Scientist: What surface does this binder cover on its target, an anti-anti-sigma factor from Intrasporangiaceae?

Colleague: A hydrophobic patch spread over helices and loops, bordered by acidic side chains. The structures and every effect we discuss are computed, with nothing measured in a lab.

Scientist: Here is the target: MHDFSVGLSTDRGVAHVRLAGELDLAASDLFEPVVGQVLWLGVPRVWVELDRLWFCDVAGVRQLVDAYQRWREHGLAVGLRGARSPVRQVFTLTGHGHLLGVPSTDL

And the starting binder, our first parent sequence: SSEETVRPFREKLIEFLDQVAERIAIGRGDGDAAQIKREATRLLLRLLEENEDNEEVREIIAERLIVFDAAATRIIRRRRRRRRRR

Backbone model:
């Protein structure tokens, strides 16, 4: 059984994207539509909540980095937060550790 | 020196990950290629923790994990296309 879920909600002009479980290649079917949905909301900011992710591999980090870049390219302020040790390690080793815990400066 | 020490480690790690990638490519249909990849990833992350004080070893582990992940991802995608029926 694949254990991955993604939720999207909005509150006061902010989109919250909540990831849970295992972020790997198989997650793309559930995650990609949400990336597009955030763009169609017309909100100025998105927070990606990573505190429920228990596993992530390099392919998984790529999916998050691609979403981050796409949202930034459309003018959204983007933040990733709540990453735990195993997930933080993969972001760090791939050179993307700076995306964790650092607020987006694009407004 | 640390260079002479780490060369056998690098070679061993490459050999191990090549064997894992081969298992992903050849594995039986009830084998979970994604699960095999996940377990190898967890092992390498543990090795990173166990070698926190050895920058050169940590760089090798990180390098090989990135290369392995790309190769394994490509294999899994290819296997899924070949096994799918119309």
């Amino acid at each position: 059984m694949h254990d991955f879920s993604v939720g999207l909600s909005t509150d006061r002009g902010v989109a919250h994207v909540r990831l849970a479980g295992e972020l790997d290649l198989a997650a793309s079917d559930l995650f990609e539509p949400v990336v597009g949905q955030v763009l169609w909301l017309g909100v100025p900011r998105v927070w990606v909540e990573l505190d429920r992710l228990w596993f992530c591999d390099v392919a998984g980090v790529r999916q998050l980095v691609d979403a981050y870049q796409r949202w930034r390219e459309h003018g959204l302020a983007v933040g990733l937060r709540g990453a735990r040790s195993p997930v933080r390690q993969v972001f760090t080793l791939t050179g993307h550790g700076h995306l964790l815990g650092v607020p987006s400066t694009d407004l | 020196s640390s260079e002479e020490t780490v060369r056998p480690f690098r070679e061993k790690l490459i050999e191990f990950l090549d064997q894992v990638a081969e298992r992903i490519a050849i594995g039986r249909g009830d084998g979970d290629a994604a699960q095999i990849k996940r377990e190898a990833t967890r092992l390498l992350l543990r090795l990173l923790e166990e070698n926190e004080d050895n920058e050169e070893v940590r760089e090798i582990i990180a390098e090989r994990l990135i290369v392995f992940d790309a190769a394994a991802t490509r294999i899994i995608r290819r296997r899924r296309r070949r096994r799918r029926r119309r």

The first mutant has R38K, T41I, L45F and R77I. Binder Arg38 pairs with target Glu22 and lies against Phe55, Thr41 touches Phe55 and Asp57, Leu45 touches Val90, and Arg77 touches Leu25. Are these changes tolerated?

Colleague: No, predicted affinity falls sharply. Lys38 keeps the salt bridge and Phe45 also reaches target Pro86, but Ile41 leaves Asp57, and binder Asp69 loses its hydrogen bond to Ala59's backbone. Added bulk may unseat the helices.

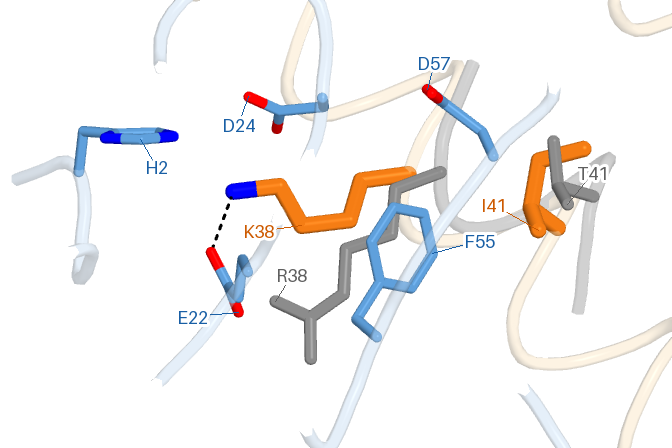
R38K and T41I near target Glu22, Phe55 and Asp57, with old side chains gray, new ones orange and target residues blue. In every panel, a dashed line is a polar contact in that particular model; the text goes by what most predictions agree on, which may be fewer bonds.

Scientist: Weaker or stronger with L45F and L48F? Binder Leu45 rests on target Val90, while Leu48 grazes Gln89 and Leu93.

Colleague: Much weaker, by prediction. Phe45 keeps Val90, Phe48 meets Leu93, and binder Glu49 hydrogen-bonds to Gln89. Those gains don't explain the loss, though the rings may fit poorly.

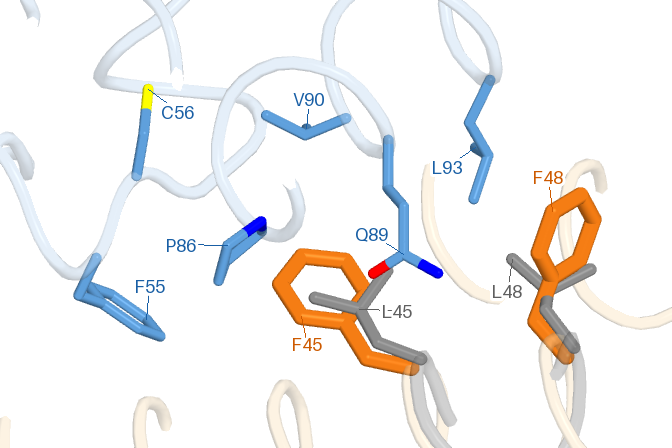
L45F and L48F beside target Gln89, Val90 and Leu93.

Scientist: Do E49F and A62Y weaken binding? Binder Glu49 only brushes target Gln89, and Ala62 brushes Leu93.

Colleague: Yes, greatly, in the model, which finds no reliable binding arrangement. Light contact need not mean there is room for an aromatic ring.

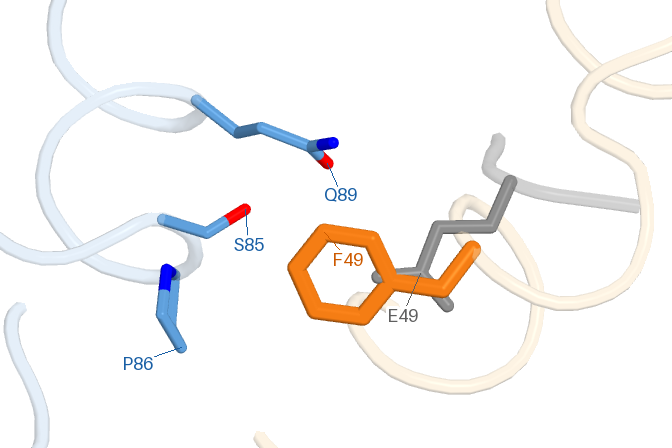
E49F overlaid near target Ser85, Pro86 and Gln89.

Scientist: What's the verdict on R38Q, L45A, L65F and R80M? Binder Arg38 holds target Glu22 and Phe55, Leu45 meets Val90, Leu65 meets Leu93, and Arg80 skims Leu25.

Colleague: Unfavourable, with weaker predicted binding and a different pose. Gln38 hydrogen-bonds to target Trp54's backbone, Ala45 moves to Gln89 and Leu93, Phe65 spans Val58, Val90 and Leu93, and Met80 finds Met1. Losing the salt bridge may let the binder slide.

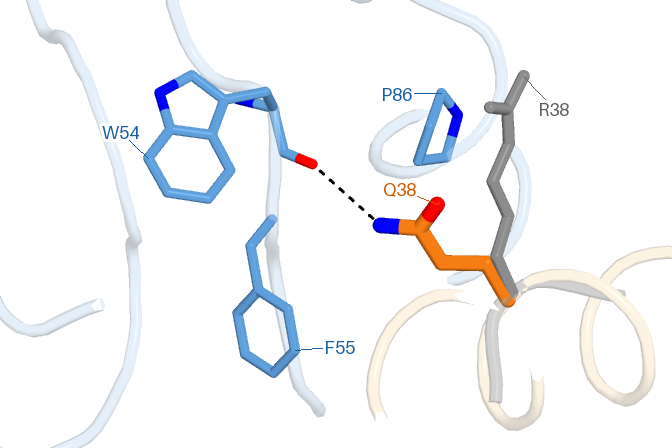
R38Q near target Trp54, Phe55 and Pro86, with the parent laid onto the mutant's pose.

Scientist: Are T41I and T73Y tolerated? Binder Thr41 sits against target Phe55 and Asp57, and Thr73 against Leu25.

Colleague: No, expected affinity drops steeply, and the placement is uncertain. Isoleucine would put a larger, nonpolar group beside Asp57's charge, and tyrosine might crowd Leu25.

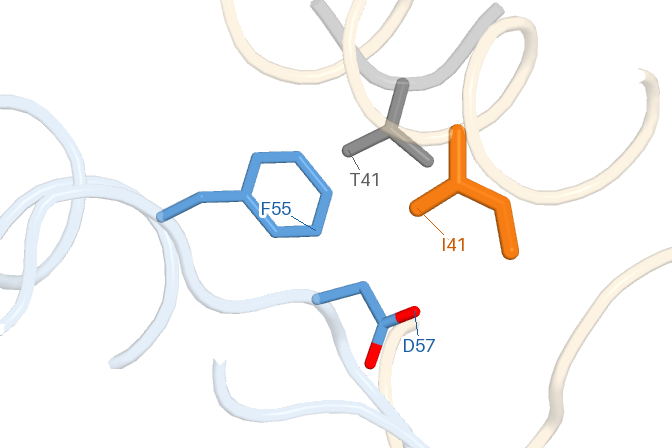
T41I by target Phe55 and Asp57, overlaid on the parent's pose.

Scientist: Weaker or stronger with G27A and I76L? Binder Gly27 is in a loop with no lasting target contact, and Ile76 touches target Leu25.

Colleague: Stronger, the model predicts. Leu76 still touches Leu25 and Ala27 stays off the interface, so contacts don't explain it. Alanine may stiffen the loop, or leucine may suit the helix better. Both changes enter the parent sequence.

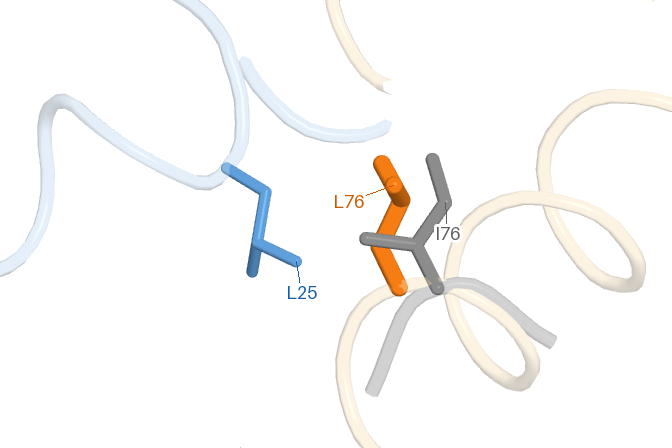
I76L beside target Leu25.

Scientist: Do K37A, I66L, D69N and L76G weaken that parent? Binder Lys37 pairs with target Asp57, Ile66 touches Leu93 and Thr94, and Leu76 touches Leu25. Asp69, though close to Asp57's like charge, hydrogen-bonds to the backbone of Val58 and Ala59.

Colleague: Yes, it is predicted to be far weaker, with no dependable pose. Alanine cannot make the salt bridge, asparagine probably holds backbone NH groups less firmly than a carboxylate does, and glycine tends to loosen helices.

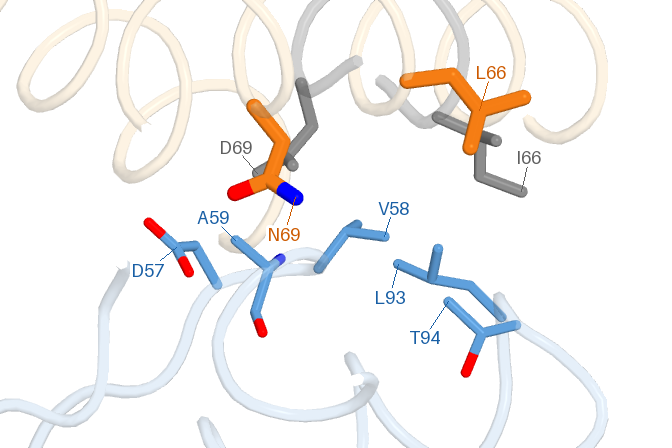
D69N and I66L near target Val58, Ala59, Leu93 and Thr94, overlaid on the parent's pose.

Scientist: And the verdict on L45M, L48M, L65M and I66F? Binder Leu45 contacts target Val90, Leu48 grazes Gln89 and Leu93, Leu65 contacts Leu93, and Ile66 contacts Leu93 and Thr94.

Colleague: Very unfavourable in the prediction, which cannot place the binder with confidence. Every replacement is hydrophobic, so shape seems to matter as well as greasiness.

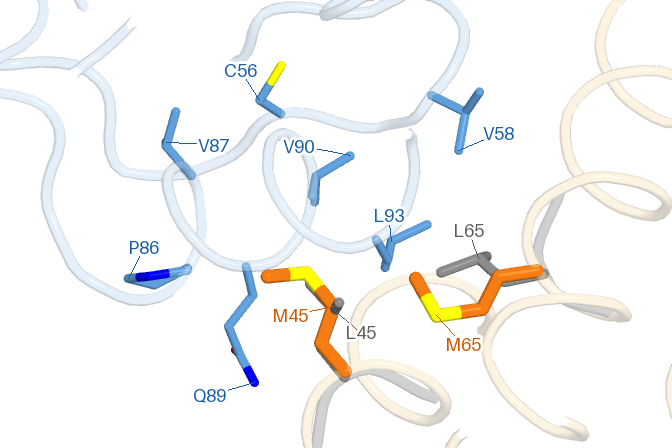
L45M and L65M near target Val58, Val90 and Leu93, overlaid on the parent's pose.

Scientist: Can the binder take R38M, T41S, L45A and I66Y? Its Arg38 now bridges to target Glu22 and Asp24 and shares Phe55 with Thr41. Leu45 covers Val90, and Ile66 covers Leu93 and Thr94.

Colleague: No, computed affinity plunges, and no convincing pose emerges. Methionine lacks the charge, serine and alanine offer less packing surface, and tyrosine may be too large.

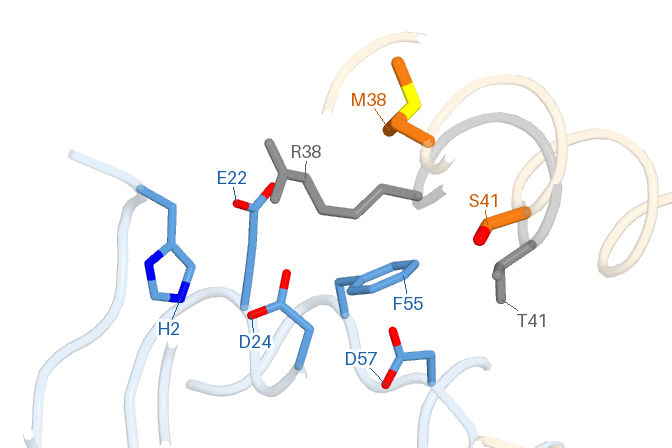
R38M and T41S near target Glu22, Asp24, Phe55 and Asp57, overlaid on the parent's pose.

Scientist: Weaker or stronger with R38W, R42F, I66E and D69K? Both binder arginines engage target Glu22 and Phe55, Ile66 meets Leu93 and Thr94, and Asp69 holds the Val58 and Ala59 backbone.

Colleague: Far weaker in the model, with the docking unresolved. Glu22 loses its partners, glutamate brings charge to a largely nonpolar spot, and lysine cannot accept backbone hydrogen bonds. Any of these could contribute.

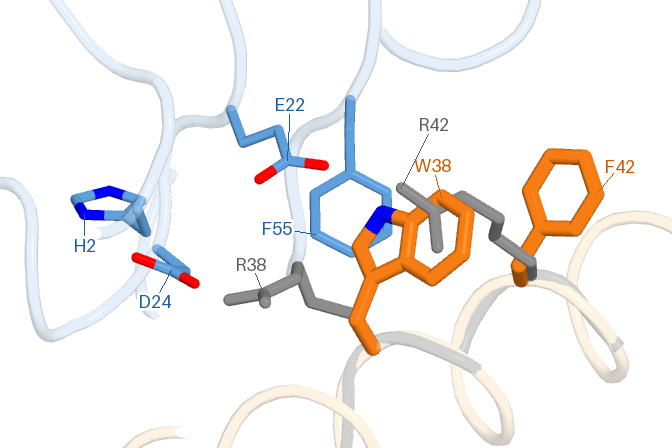
R38W and R42F near target Glu22, Asp24 and Phe55, overlaid on the parent's pose.

Scientist: Do A34R, R42L, L48A and E56D weaken binding? Binder Ala34 and Glu56 make no regular contact, Arg42 pairs with target Glu22 and touches Phe55, and Leu48 skims Gln89 and Leu93.

Colleague: No, predicted binding is stronger. Arg34 takes over the salt bridge to target Asp24 from Arg38 and touches Ala26. Leu42 lies on Phe55 and Pro86, Ala48 meets Leu93, and Asp56 stays clear. On the binder's third helix, Ala62 settles against Leu93, Leu65 shifts to Val58, and Ile66 leaves Leu93. Charge at the acidic rim and leucine on the hydrophobic patch plausibly help, but no change is isolated. All four join the parent sequence.

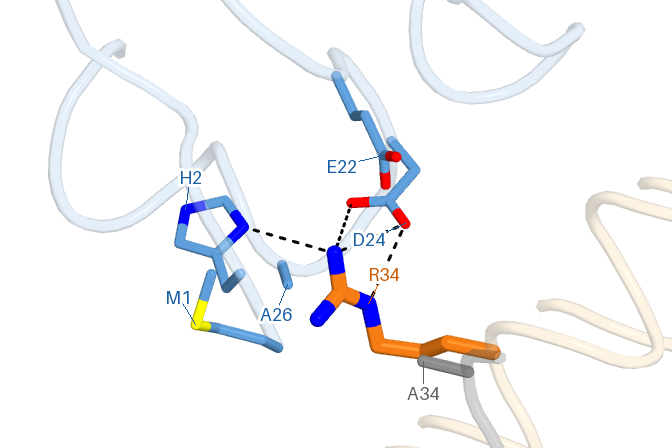
A34R near target Glu22, Asp24 and Ala26.

Scientist: What's the verdict on A21V, E55P, R58V and R80A? Binder Ala21 and Glu55 are off the interface, Arg58 leans on target Leu93, and Arg80 brushes Leu25, Ala26 and Ser28.

Colleague: Neutral, with predicted binding about the same, so the parent stays. Val21, Pro55 and Ala80 make no lasting contact. Val58 in the binder only grazes target Leu93, but Leu65 returns there, perhaps compensating.

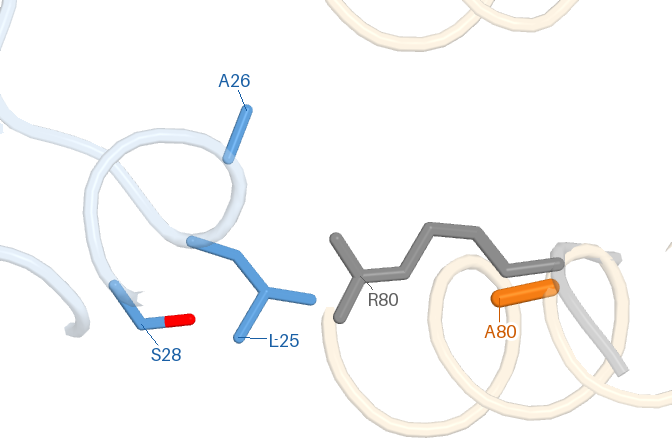
R80A near target Leu25, Ala26 and Ser28.

Scientist: Are L42W, E49N, L65A and D69L tolerated? Binder Leu42 covers target Phe55 and Pro86, Glu49 brushes Gln89, Leu65 touches Val58, and Asp69 holds the Val58 and Ala59 backbone.

Colleague: No, modelled affinity falls a long way, leaving no trustworthy pose. Leucine's side chain cannot form Asp69's hydrogen bonds, alanine may leave a gap, and tryptophan may not fit.

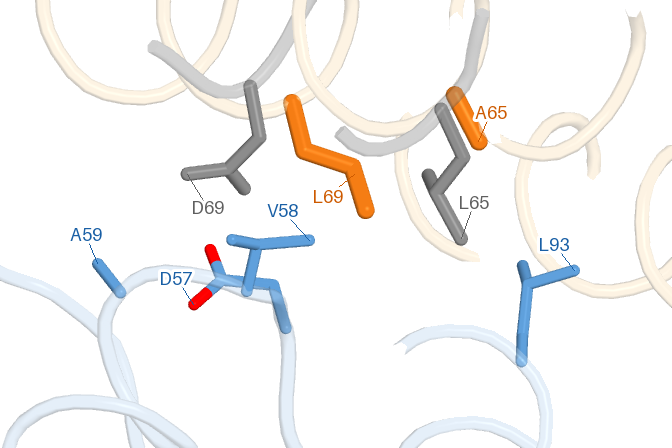
D69L and L65A near target Asp57, Val58, Ala59 and Leu93, overlaid on the parent's pose.

Scientist: Weaker or stronger with R58V and A62S? Binder Arg58 and Ala62 both rest on target Leu93.

Colleague: Neither, by prediction, and the parent is kept. The valine hardly reaches Leu93, while Ser62 lies against it and hydrogen-bonds to its backbone. Binder Leu65 touches it again too. Serine is probably small enough to fit.

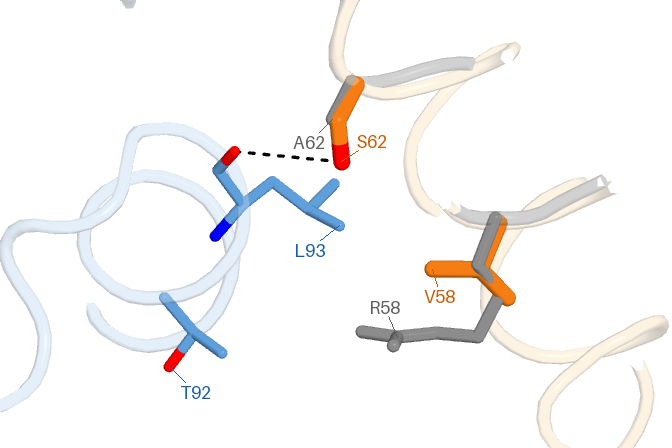
A62S and R58V beside target Thr92 and Leu93.

Scientist: Do E52R and A62S weaken binding? Binder Glu52 is in a loop without steady contact, and Ala62 touches target Leu93.

Colleague: No, expected binding is essentially unchanged, so neither is adopted. Arg52 finds no partner, and Ser62 repeats its backbone hydrogen bond, which may only repay the cost of taking a hydroxyl out of water.

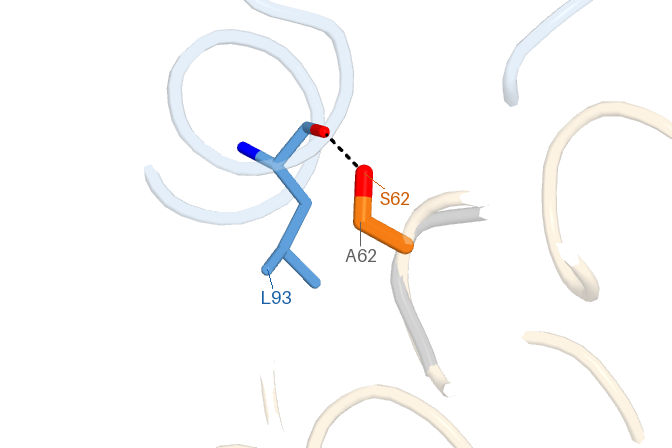
A62S beside target Leu93.

Scientist: And the verdict on R38Q, L45V, R58S and R80P? Binder Arg38 holds target Glu22 and Phe55, Leu45 covers Gln89 and Val90, Arg58 touches Leu93, and Arg80 skims Leu25, Ala26 and Ser28.

Colleague: Unfavourable, with much weaker predicted binding. Gln38 touches target Trp54 and Phe55 but has no salt bridge, Val45 trades Val90 for Pro86, and binder Ile66 loses Thr94. Ser58 and Pro80 make little or no contact. Earlier changes at binder positions 58 and 80 pass without cost, so I suspect 38 and 45, though proline could also disturb the helix.

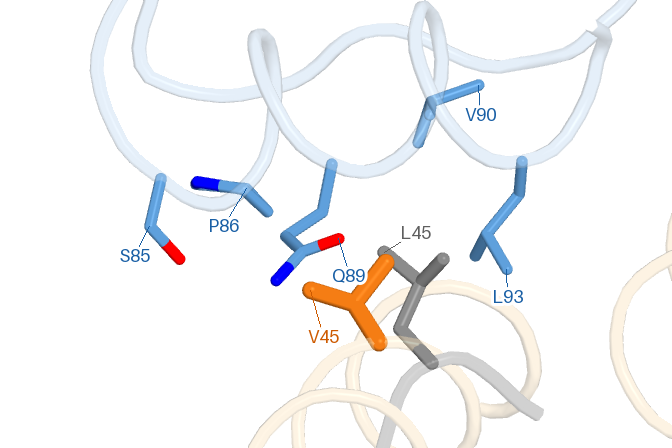
L45V near target Pro86, Gln89 and Val90.

Scientist: Are R34Q, R38H, L45I and D69K tolerated? Binder Arg34 and Arg38 pair with target Asp24 and Glu22, Leu45 covers Gln89 and Val90, and Asp69 holds the Val58 and Ala59 backbone.

Colleague: No, predicted affinity is far lower, and the pose is undetermined. Glutamine and histidine are poor substitutes for arginine's charge. Lysine might attract target Asp57, but gives up the backbone hydrogen bonds.

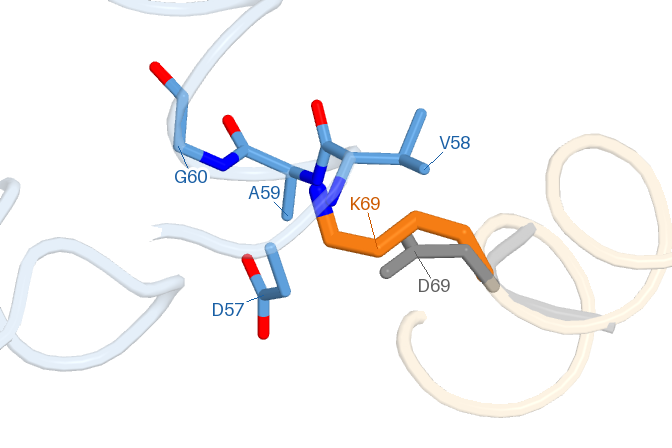
D69K near target Asp57, Val58 and Ala59, overlaid on the parent's pose.

Scientist: Which design is best overall?

Colleague: The one carrying G27A, A34R, R42L, L48A, E56D and I76L. It is predicted to bind far better than the start, with a confidently modelled interface: SSEETVRPFREKLIEFLDQVAERIAIARGDGDARQIKREATLLLLRLAEENEDNEDVREIIAERLIVFDAAATRILRRRRRRRRRR

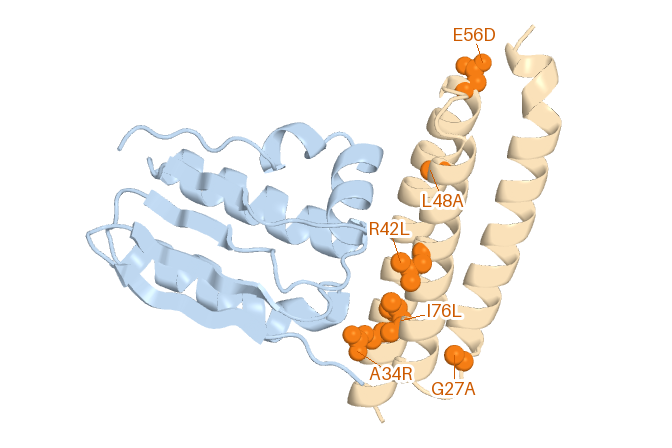
The whole final complex, with the target pale blue, the binder pale orange and side chains differing from the start as orange spheres.

Scientist: So what does this target want from a binder?

Colleague: The predictions favour positive charges facing its acidic rim: binder Arg34, Lys37 and Arg38 against target Asp24, Asp57 and Glu22. They favour binder Asp69 holding the target's Val58 and Ala59 backbone, despite the like charge nearby.

For packing, they favour moderate side chains: binder Thr41 and Leu42 on target Phe55, Leu45 on Val90, Leu65 on Val58, Ile66 on Thr94, and Thr73 and Arg77 on Leu25. Small residues at binder positions 48 and 62 suit target Leu93, while binder positions 52, 58 and 80 look more forgiving.

Avoid aromatic bulk on the binding face, and be wary of replacing binder Arg38, Thr41, Leu45, Leu65, Ile66 or Asp69. Every mutant altering one of them is predicted to bind worse, although each carries other changes too, so individual blame remains an inference.